The surface that this binder covered was mostly a face of β-strands, with nonpolar side chains at its heart and polar groups and loops around them. It belonged to a DUF4397 domain-containing protein from Pseudomonadota.

The target sequence was: MTQLSVSKCDNELYVIAIPVSPNGGTAAVEVLHISSGYNDPVNYSINLGSVLVPGGTYSITMMGINWGGPAAFAVNLNGTPYTFSDGSGKLGLVWNQSVNVTVNR

The starting design, a 78-residue minibinder, was: NEFKELANAKTDKEEDKAIKKLALAIGKVVYEKQFSKDKKNKKRIIKAITKVMLRILLREMKKYGRSSKPKRKKRYSQ

Co-folded model of the target and the binder:
């Protein structure tokens, strides 16, 4: 099982998967899209096998959008945390990180 | 920037143009950061990312009308 979970989302998170091996197909896939405010509790989880091809290798691309105030994102992908925070108030796409993952059968 | 252009759109035509520009800008940024070694497939990869981002952005605009302002609400998607 290859799990992606989100515990912080201030404000908007896009996660897409881009195939990097032929057995994952050719199309990019929406994994999730979440919007939340600061201090809102976030607890979202998805099994990547439910939306991606098991055995396929994908670039999981996380894009964090800030709409005001501090930005914070926390994603756990297959047990590994990926986090971002920025107190500057910068707006727009403030976080863009990709991780290659092979989806378990 | 493309997020500001979307926020300032006043008509359906301006909104459509801004969404397309934003989706393409995202596709290019992701390609350059994650796929730049694969120059053979550059256009195809950018197009694939742009297509999925366009679908997401259009869905969100349809759901919430023409507002391009940030919304502070909780949502989940699959």
């Amino acid at each position: 099982m290859t799990q992606l979970s989100v515990s912080k989302c201030d404000n908007e998170l896009y996660v897409i998967a881009i195939p990097v091996s032929p057995n994952g197909g050719t199309a990019a896939v929406e994994v999730l899209h979440i919007s939340s405010g600061y201090n809102d509790p976030v607890n979202y989880s998805i099994n990547l096998g439910s939306v991606l091809v098991p055995g396929g290798t994908y670039s999981i691309t996380m894009m964090g959008i800030n709409w005001g105030g501090p930005a914070a994102f926390a994603v756990n992908l297959n047990g590994t945390p990926y986090t971002f925070s920025d107190g500057s108030g910068k707006l727009g796409l403030v976080w863009n990180q990709s991780v290659n993952v092979t989806v378990n059968r | 920037n493309e997020f500001k252009e979307l926020a300032n759109a006043k008509t359906d035509k301006e909104e459509d143009k801004a969404i397309k520009k934003l989706a393409l800008a995202i596709g290019k940024v992701v390609y350059e950061k994650q796929f730049s070694k694969d120059k053979k497939n550059k256009k195809r990869i950018i197009k694939a990312i742009t297509k999925v981002m366009l679908r997401i952005l259009l869905r969100e605009m349809k759901k919430y009308g023409r507002s391009s302002k940030p919304k502070r609400k909780k949502r989940y998607s699959q």

The binder's second helix lay against target Thr61, Met63, Asn96 and Ser98. Its third helix crossed target Tyr14, Ile16 and Ile18 and formed salt bridges with Glu30, while binder Phe3, in the first helix, reached target Ile65, Gly92 and Leu93.

Every structure and outcome here was predicted by computer, and none was tested in the laboratory. Each step mutated the parent sequence, meaning the best design up to that point.

## Step 1: Position 34

Mutating binder Gln34 to Asn was predicted to stabilize the complex. The glutamine, in the second helix, had simply rested against target Ser98. Asparagine hydrogen-bonded to target Asn96 and Ser98, including the latter's backbone, and touched Gln97. The binder also shifted, bringing its Arg72 against target Trp67. The shorter amide probably matched the spacing of this strand better, and Asn34 was kept.

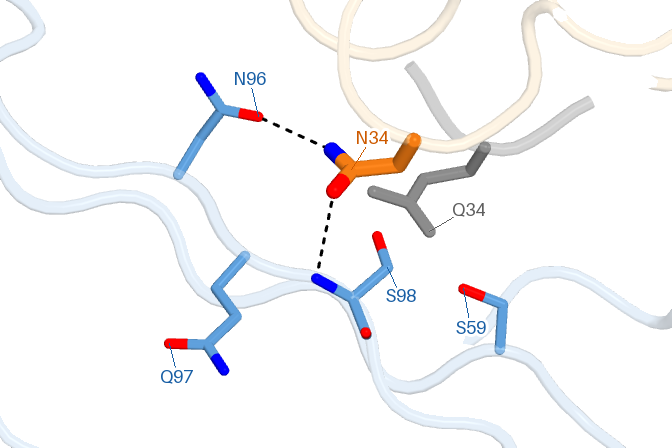
Binder Gln34 to Asn is shown with the old side chain in gray, the new one in orange, and target Ser59, Asn96, Gln97 and Ser98 in blue. Each close-up shows one of several predicted models, with close polar atoms joined by dashes; the text counts only contacts that most of the models share.

## Step 2: Position 72

With binder Arg72 changed to Lys, the modelled interface held about level. The lysine gave up target Trp67 and only grazed Asn11 and Gly37, which suggested that this loop contact was worth little at this stage. The parent sequence stayed as it was.

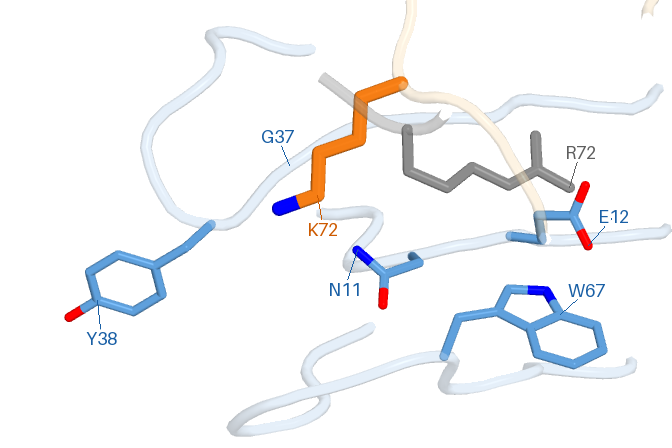
Binder Arg72 to Lys appears near target Asn11, Glu12, Gly37 and Trp67.

## Step 3: Positions 34, 52 and 53

Together, the binder mutations Asn34 to Thr, Val52 to Tyr and Met53 to Leu were expected to hurt severely, and were dropped. The variant could not be placed reliably, leaving only the old contacts as clues. Threonine may have lost the asparagine's hydrogen bonds, or tyrosine may have overfilled the valine's place against target Ile16, Ala28 and Glu30.

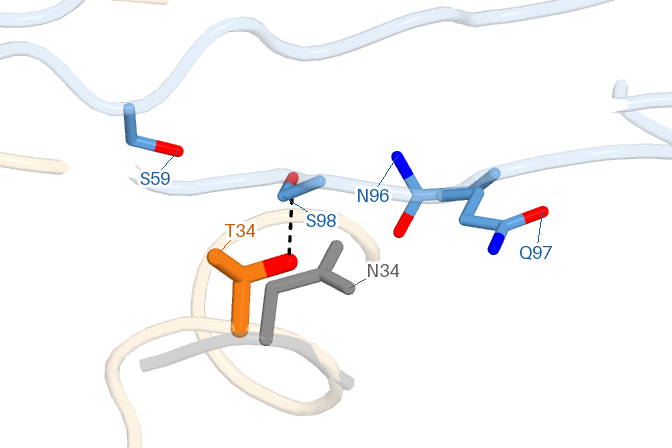
Binder Asn34 to Thr is drawn with target Ser59, Asn96, Gln97 and Ser98.

## Step 4: Positions 35, 56 and 63

When binder Phe35 went to Tyr, Ile56 to Val and Lys63 to Glu, the modelled interface deteriorated. Tyrosine kept the ring's contacts and added hydrogen bonds to target Ser59, Thr61 and Ser98. Valine traded target Glu30 for His33, and binder position 63 had no lasting contact either way. The binder also moved, bringing its Glu60 near target Glu12, where like charges may have repelled. None of these mutations was kept.

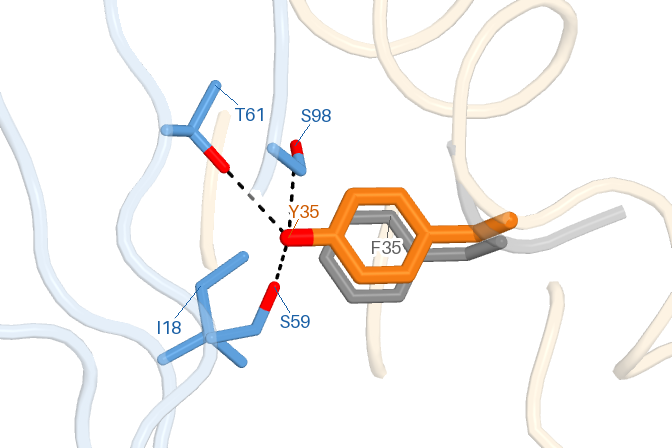
Binder Phe35 to Tyr is seen among target Ile18, Ser59, Thr61 and Ser98.

## Step 5: Positions 53, 61 and 73

Changing binder Met53 to Val, Met61 to Tyr and Lys73 to Met was expected to help. Valine retained the contacts with target Tyr14 and Met63, while the tyrosine found no steady partner. The new methionine lay against target Trp67, which the lysine had not engaged, and binder Ile26 and Tyr76 reached target Leu93 and Leu91, respectively. Broader nonpolar contact was a plausible cause, though no mutation could be credited alone. All three were carried forward.

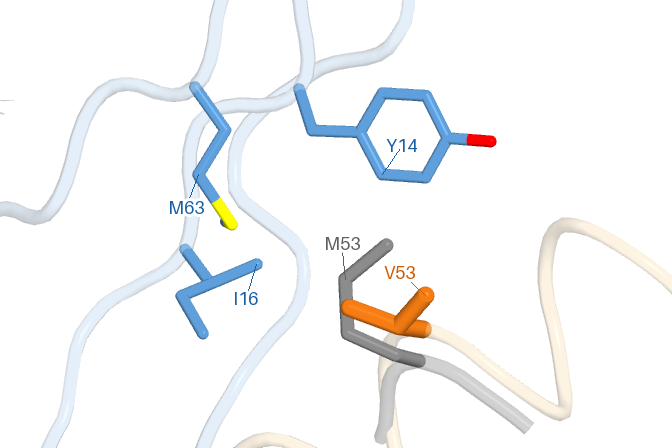
Binder Met53 to Val is shown beside target Tyr14, Ile16 and Met63.

## Step 6: Positions 30 and 75

Binder Val30 to Asn, paired with Arg75 to Met, was predicted to destabilize the complex greatly. No dependable pose emerged. The valine had nestled against target Met63 and Asn96, whereas the arginine only brushed Trp67 and Gly68. A polar amide in the valine's place seemed the likelier culprit, and both mutations were set aside.

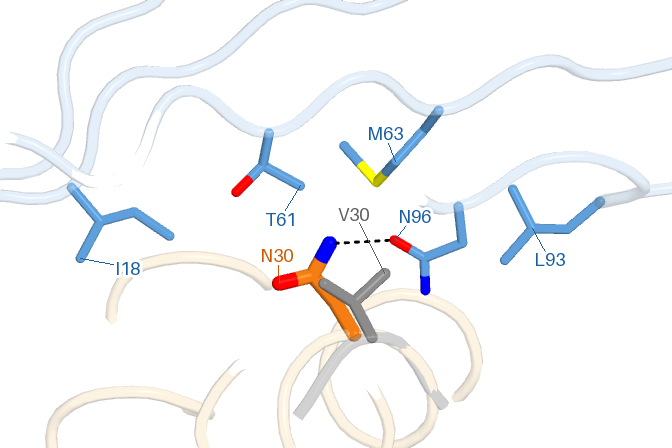
Binder Val30 to Asn appears with target Thr61, Met63, Leu93 and Asn96.

## Step 7: Positions 35, 48 and 72

The combination of binder Phe35 to Tyr, Ala48 to Gln and Arg72 to Lys was expected to hurt. Tyrosine made the same hydrogen bonds as before, and glutamine bonded to the backbone of target Thr26. By now, however, the arginine had a salt bridge with target Glu12, which lysine lost, and binder Tyr76 lost its hydrogen bond to the backbone of target Gly92. The new bonds, which had to compete with water, perhaps failed to repay those losses. The parent sequence stood.

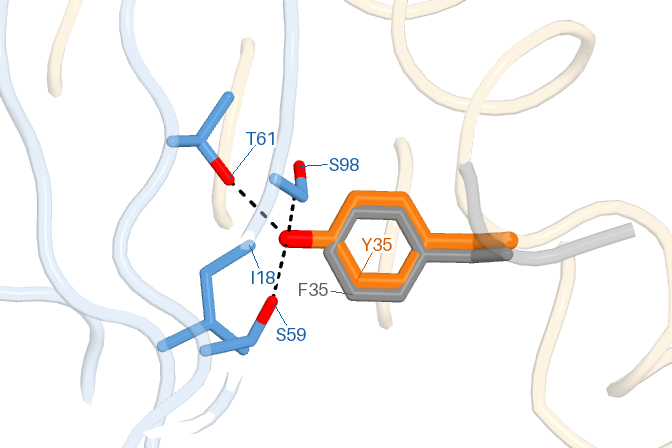
Target Ile18, Ser59, Thr61 and Ser98 surround binder Phe35 to Tyr.

## Step 8: Position 57

On mutating binder Leu57 to Met, the modelled interface improved. Leucine had scarcely reached target Tyr14, but methionine settled against it, probably thanks to its longer, flexible chain. One helical turn away, binder Tyr61 now hydrogen-bonded to target Glu12 and Tyr14, although binder Val53 lost touch with that ring. Met57 joined the parent sequence.

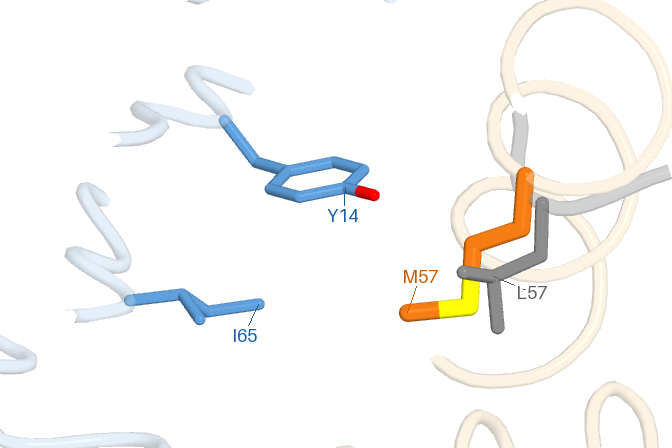
Binder Leu57 to Met is drawn next to target Tyr14 and Ile65.

## Step 9: Positions 60 and 61

Taken together, binder Glu60 to Trp and Tyr61 to Lys were predicted to destabilize the complex. The pose shifted, with tryptophan touching target Ser35 as well as His33, while lysine kept none of the tyrosine's contacts with target Glu12 and Tyr14. That loss may have outweighed the added surface, and the pair was discarded.

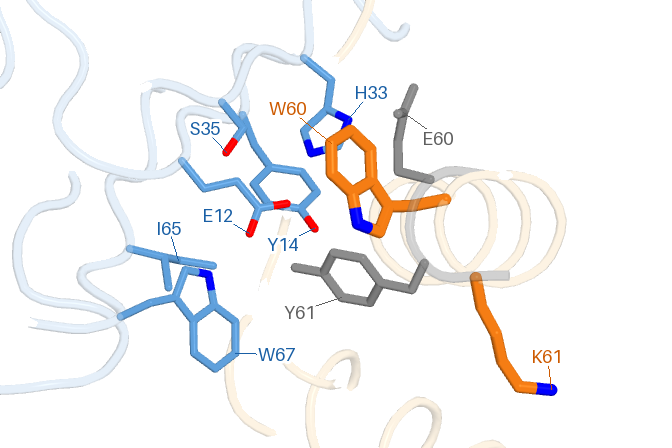
Binder Glu60 to Trp and Tyr61 to Lys are shown with target Glu12, Tyr14, His33 and Ser35.

## Step 10: Positions 35, 44 and 56

After binder Phe35 went to Arg, Arg44 to Lys and Ile56 to Val, the modelled interface deteriorated sharply. The binder's position became uncertain. Putting a charge where the phenyl ring had covered target Ile18 could have been costly, but the other mutations also replaced contacting residues, including the arginine bonded to the backbone of target Gly24. Nothing was carried forward.

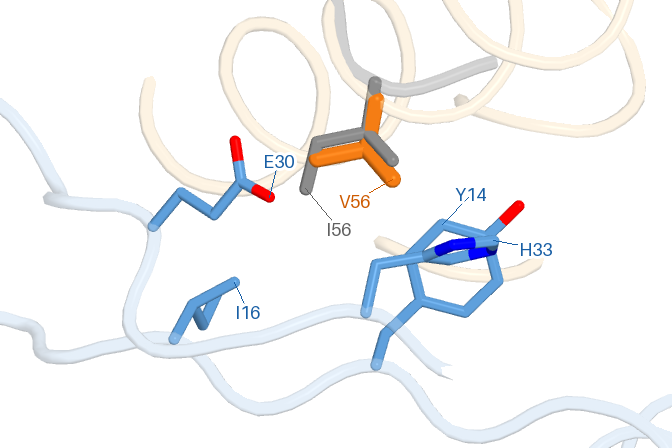
Binder Ile56 to Val is seen near target Tyr14, Ile16, Glu30 and His33, with the variant superimposed on the earlier pose.

## Step 11: Positions 29, 70 and 73

Binder Val29 to Leu, Pro70 to Lys and Met73 to Lys were jointly expected to hurt, and were not kept. Leucine met target Leu93 as valine had, and binder position 70 remained unengaged. Binder Lys73 lost the methionine's contact with target Trp67, and the hydrogen bond from binder Tyr61 to target Tyr14 disappeared. Either loss could have contributed.

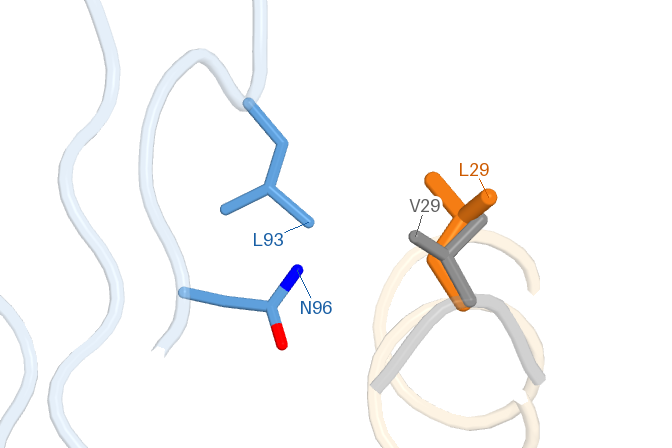
Binder Val29 to Leu appears beside target Leu93 and Asn96.

## Step 12: Positions 7 and 67

Mutating binder Ala7 to Ile and Ser67 to Pro was predicted to stabilize the complex. Neither old residue had a steady partner. Isoleucine only skimmed target Trp67 and Leu91, but proline sat against target Glu12 and Trp67. As the pose shifted, binder Leu6 and Tyr61 also gathered around that tryptophan, while binder Met73 left it. Better enclosure of the large aromatic ring was a reasonable explanation, and both mutations entered the parent sequence.

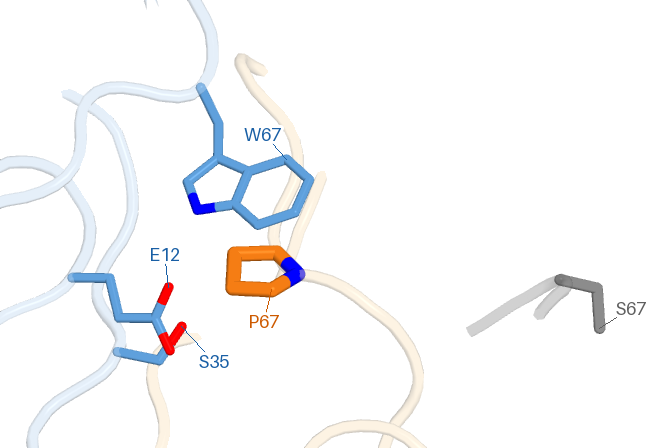
Binder Ser67 to Pro is shown with target Glu12, Ser35 and Trp67, the old binder overlaid on the new pose.

## Step 13: Position 75

Binder Arg75 to Gln was expected to make little difference. Neither side chain engaged the target consistently, so the charge was probably dispensable. The parent sequence kept its arginine.

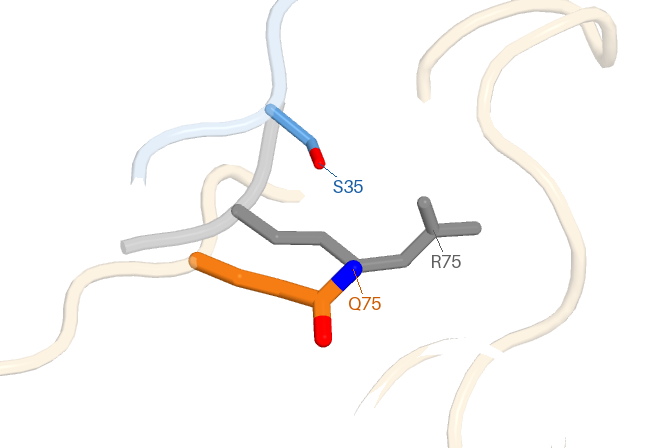
Binder Arg75 to Gln is drawn with target Ser35.

## Step 14: Positions 44, 53 and 56

With binder Arg44 changed to Pro, Val53 to Ala and Ile56 to Val, the modelled interface deteriorated. Proline lost the hydrogen bond to target Gly24 and may have strained the third helix. Alanine no longer reached target Met63, while the new valine kept the isoleucine's partners. The effects could not be separated, and all three were dropped.

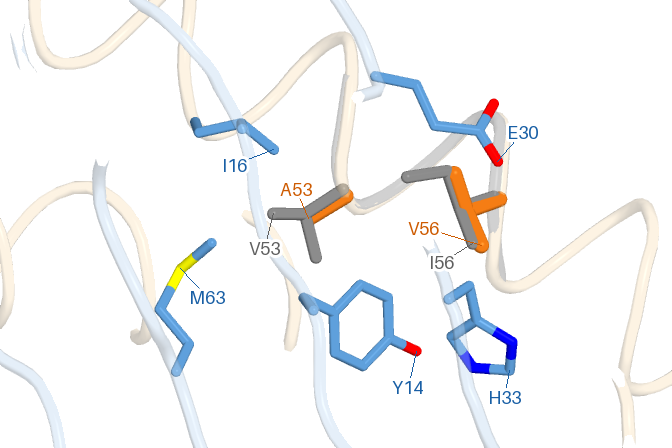
Binder Val53 to Ala and Ile56 to Val appear among target Tyr14, Ile16, Glu30, His33 and Met63.

## Step 15: Position 33

On its own, binder Lys33 to Tyr was predicted to destabilize the complex severely. Lysine had lain along target Asn96 and hydrogen-bonded to its backbone, whereas the variant gave no trustworthy pose. A bulky, rigid ring presumably could not follow the flexible chain's path, and the lysine stayed.

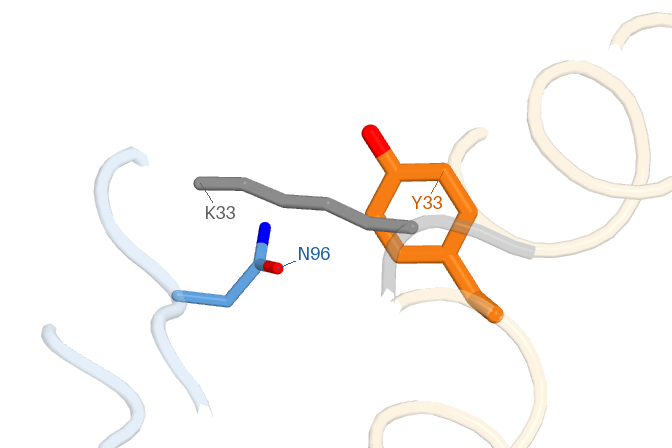
Binder Lys33 to Tyr is shown next to target Asn96.

## Step 16: Positions 75 and 77

Binder Arg75 to Lys and Ser77 to Thr left the modelled interface essentially unchanged. Both were conservative swaps at positions with no persistent target contact before or after, and neither was adopted.

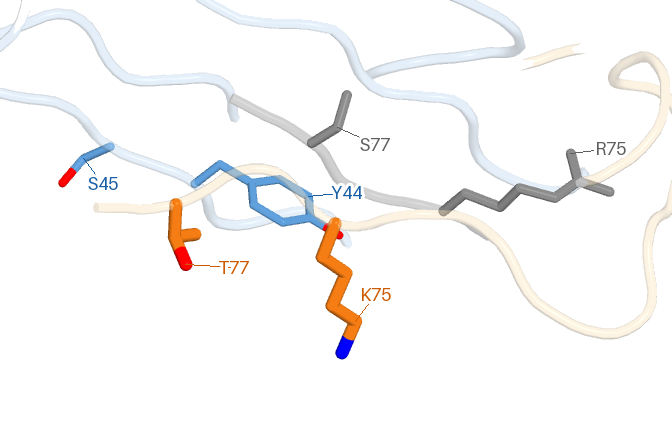
Binder Arg75 to Lys and Ser77 to Thr are drawn with target Tyr44 and Ser45, the old binder overlaid on the new pose.

## What the predictions favored

The best design overall came from step 12, with a confidently modelled interface and far better predicted binding than the start. It carried Ala7 to Ile, Gln34 to Asn, Met53 to Val, Leu57 to Met, Met61 to Tyr, Ser67 to Pro and Lys73 to Met.

Its sequence was: NEFKELINAKTDKEEDKAIKKLALAIGKVVYEKNFSKDKKNKKRIIKAITKVVLRIMLREYKKYGRPSKPKRMKRYSQ

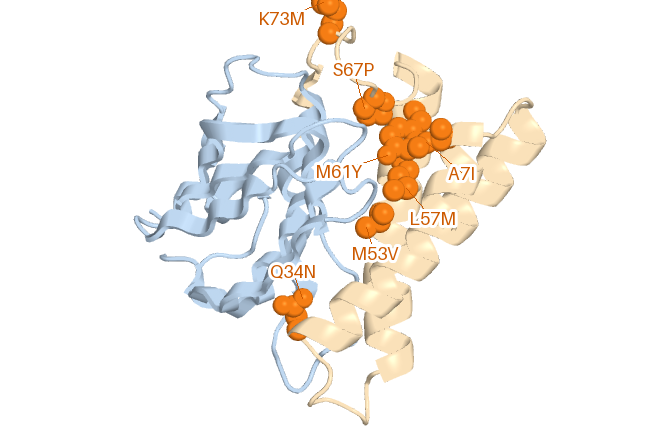
The whole final complex is shown with the target in pale blue, the binder in pale orange, and side chains that differ from the start as orange spheres.

The predictions favored nonpolar side chains over the target's strands: binder Val30 and Val53 on target Met63, binder Phe35, Ile49 and Val52 over target Ile16 and Ile18, and binder Ile56 and Met57 on target Tyr14. They also favored surrounding target Trp67, here with binder Phe3, Leu6, Tyr61 and Pro67.

Around that core, they favored polar groups of suitable reach: a flexible Lys33 and a short Asn34 on the binder for the target strand from Asn96 to Ser98, binder Tyr61 for target Glu12 and Tyr14, and binder Arg44 and Arg59 for target Gly24 and Glu30, respectively. Single mutations supported Lys33, Asn34 and Met57, while the rest was inferred from contacts and grouped changes.

The clearest thing to avoid was tyrosine at binder position 33. With less certainty, the predictions also disfavored added polarity at binder positions 30 and 35, bulk at 52, shorter side chains than valine at 53 or isoleucine at 56, proline at 44 and lysine at 61. Extra hydrogen bonds did not improve the modelled interface when they came with the losses seen in steps 4 and 7.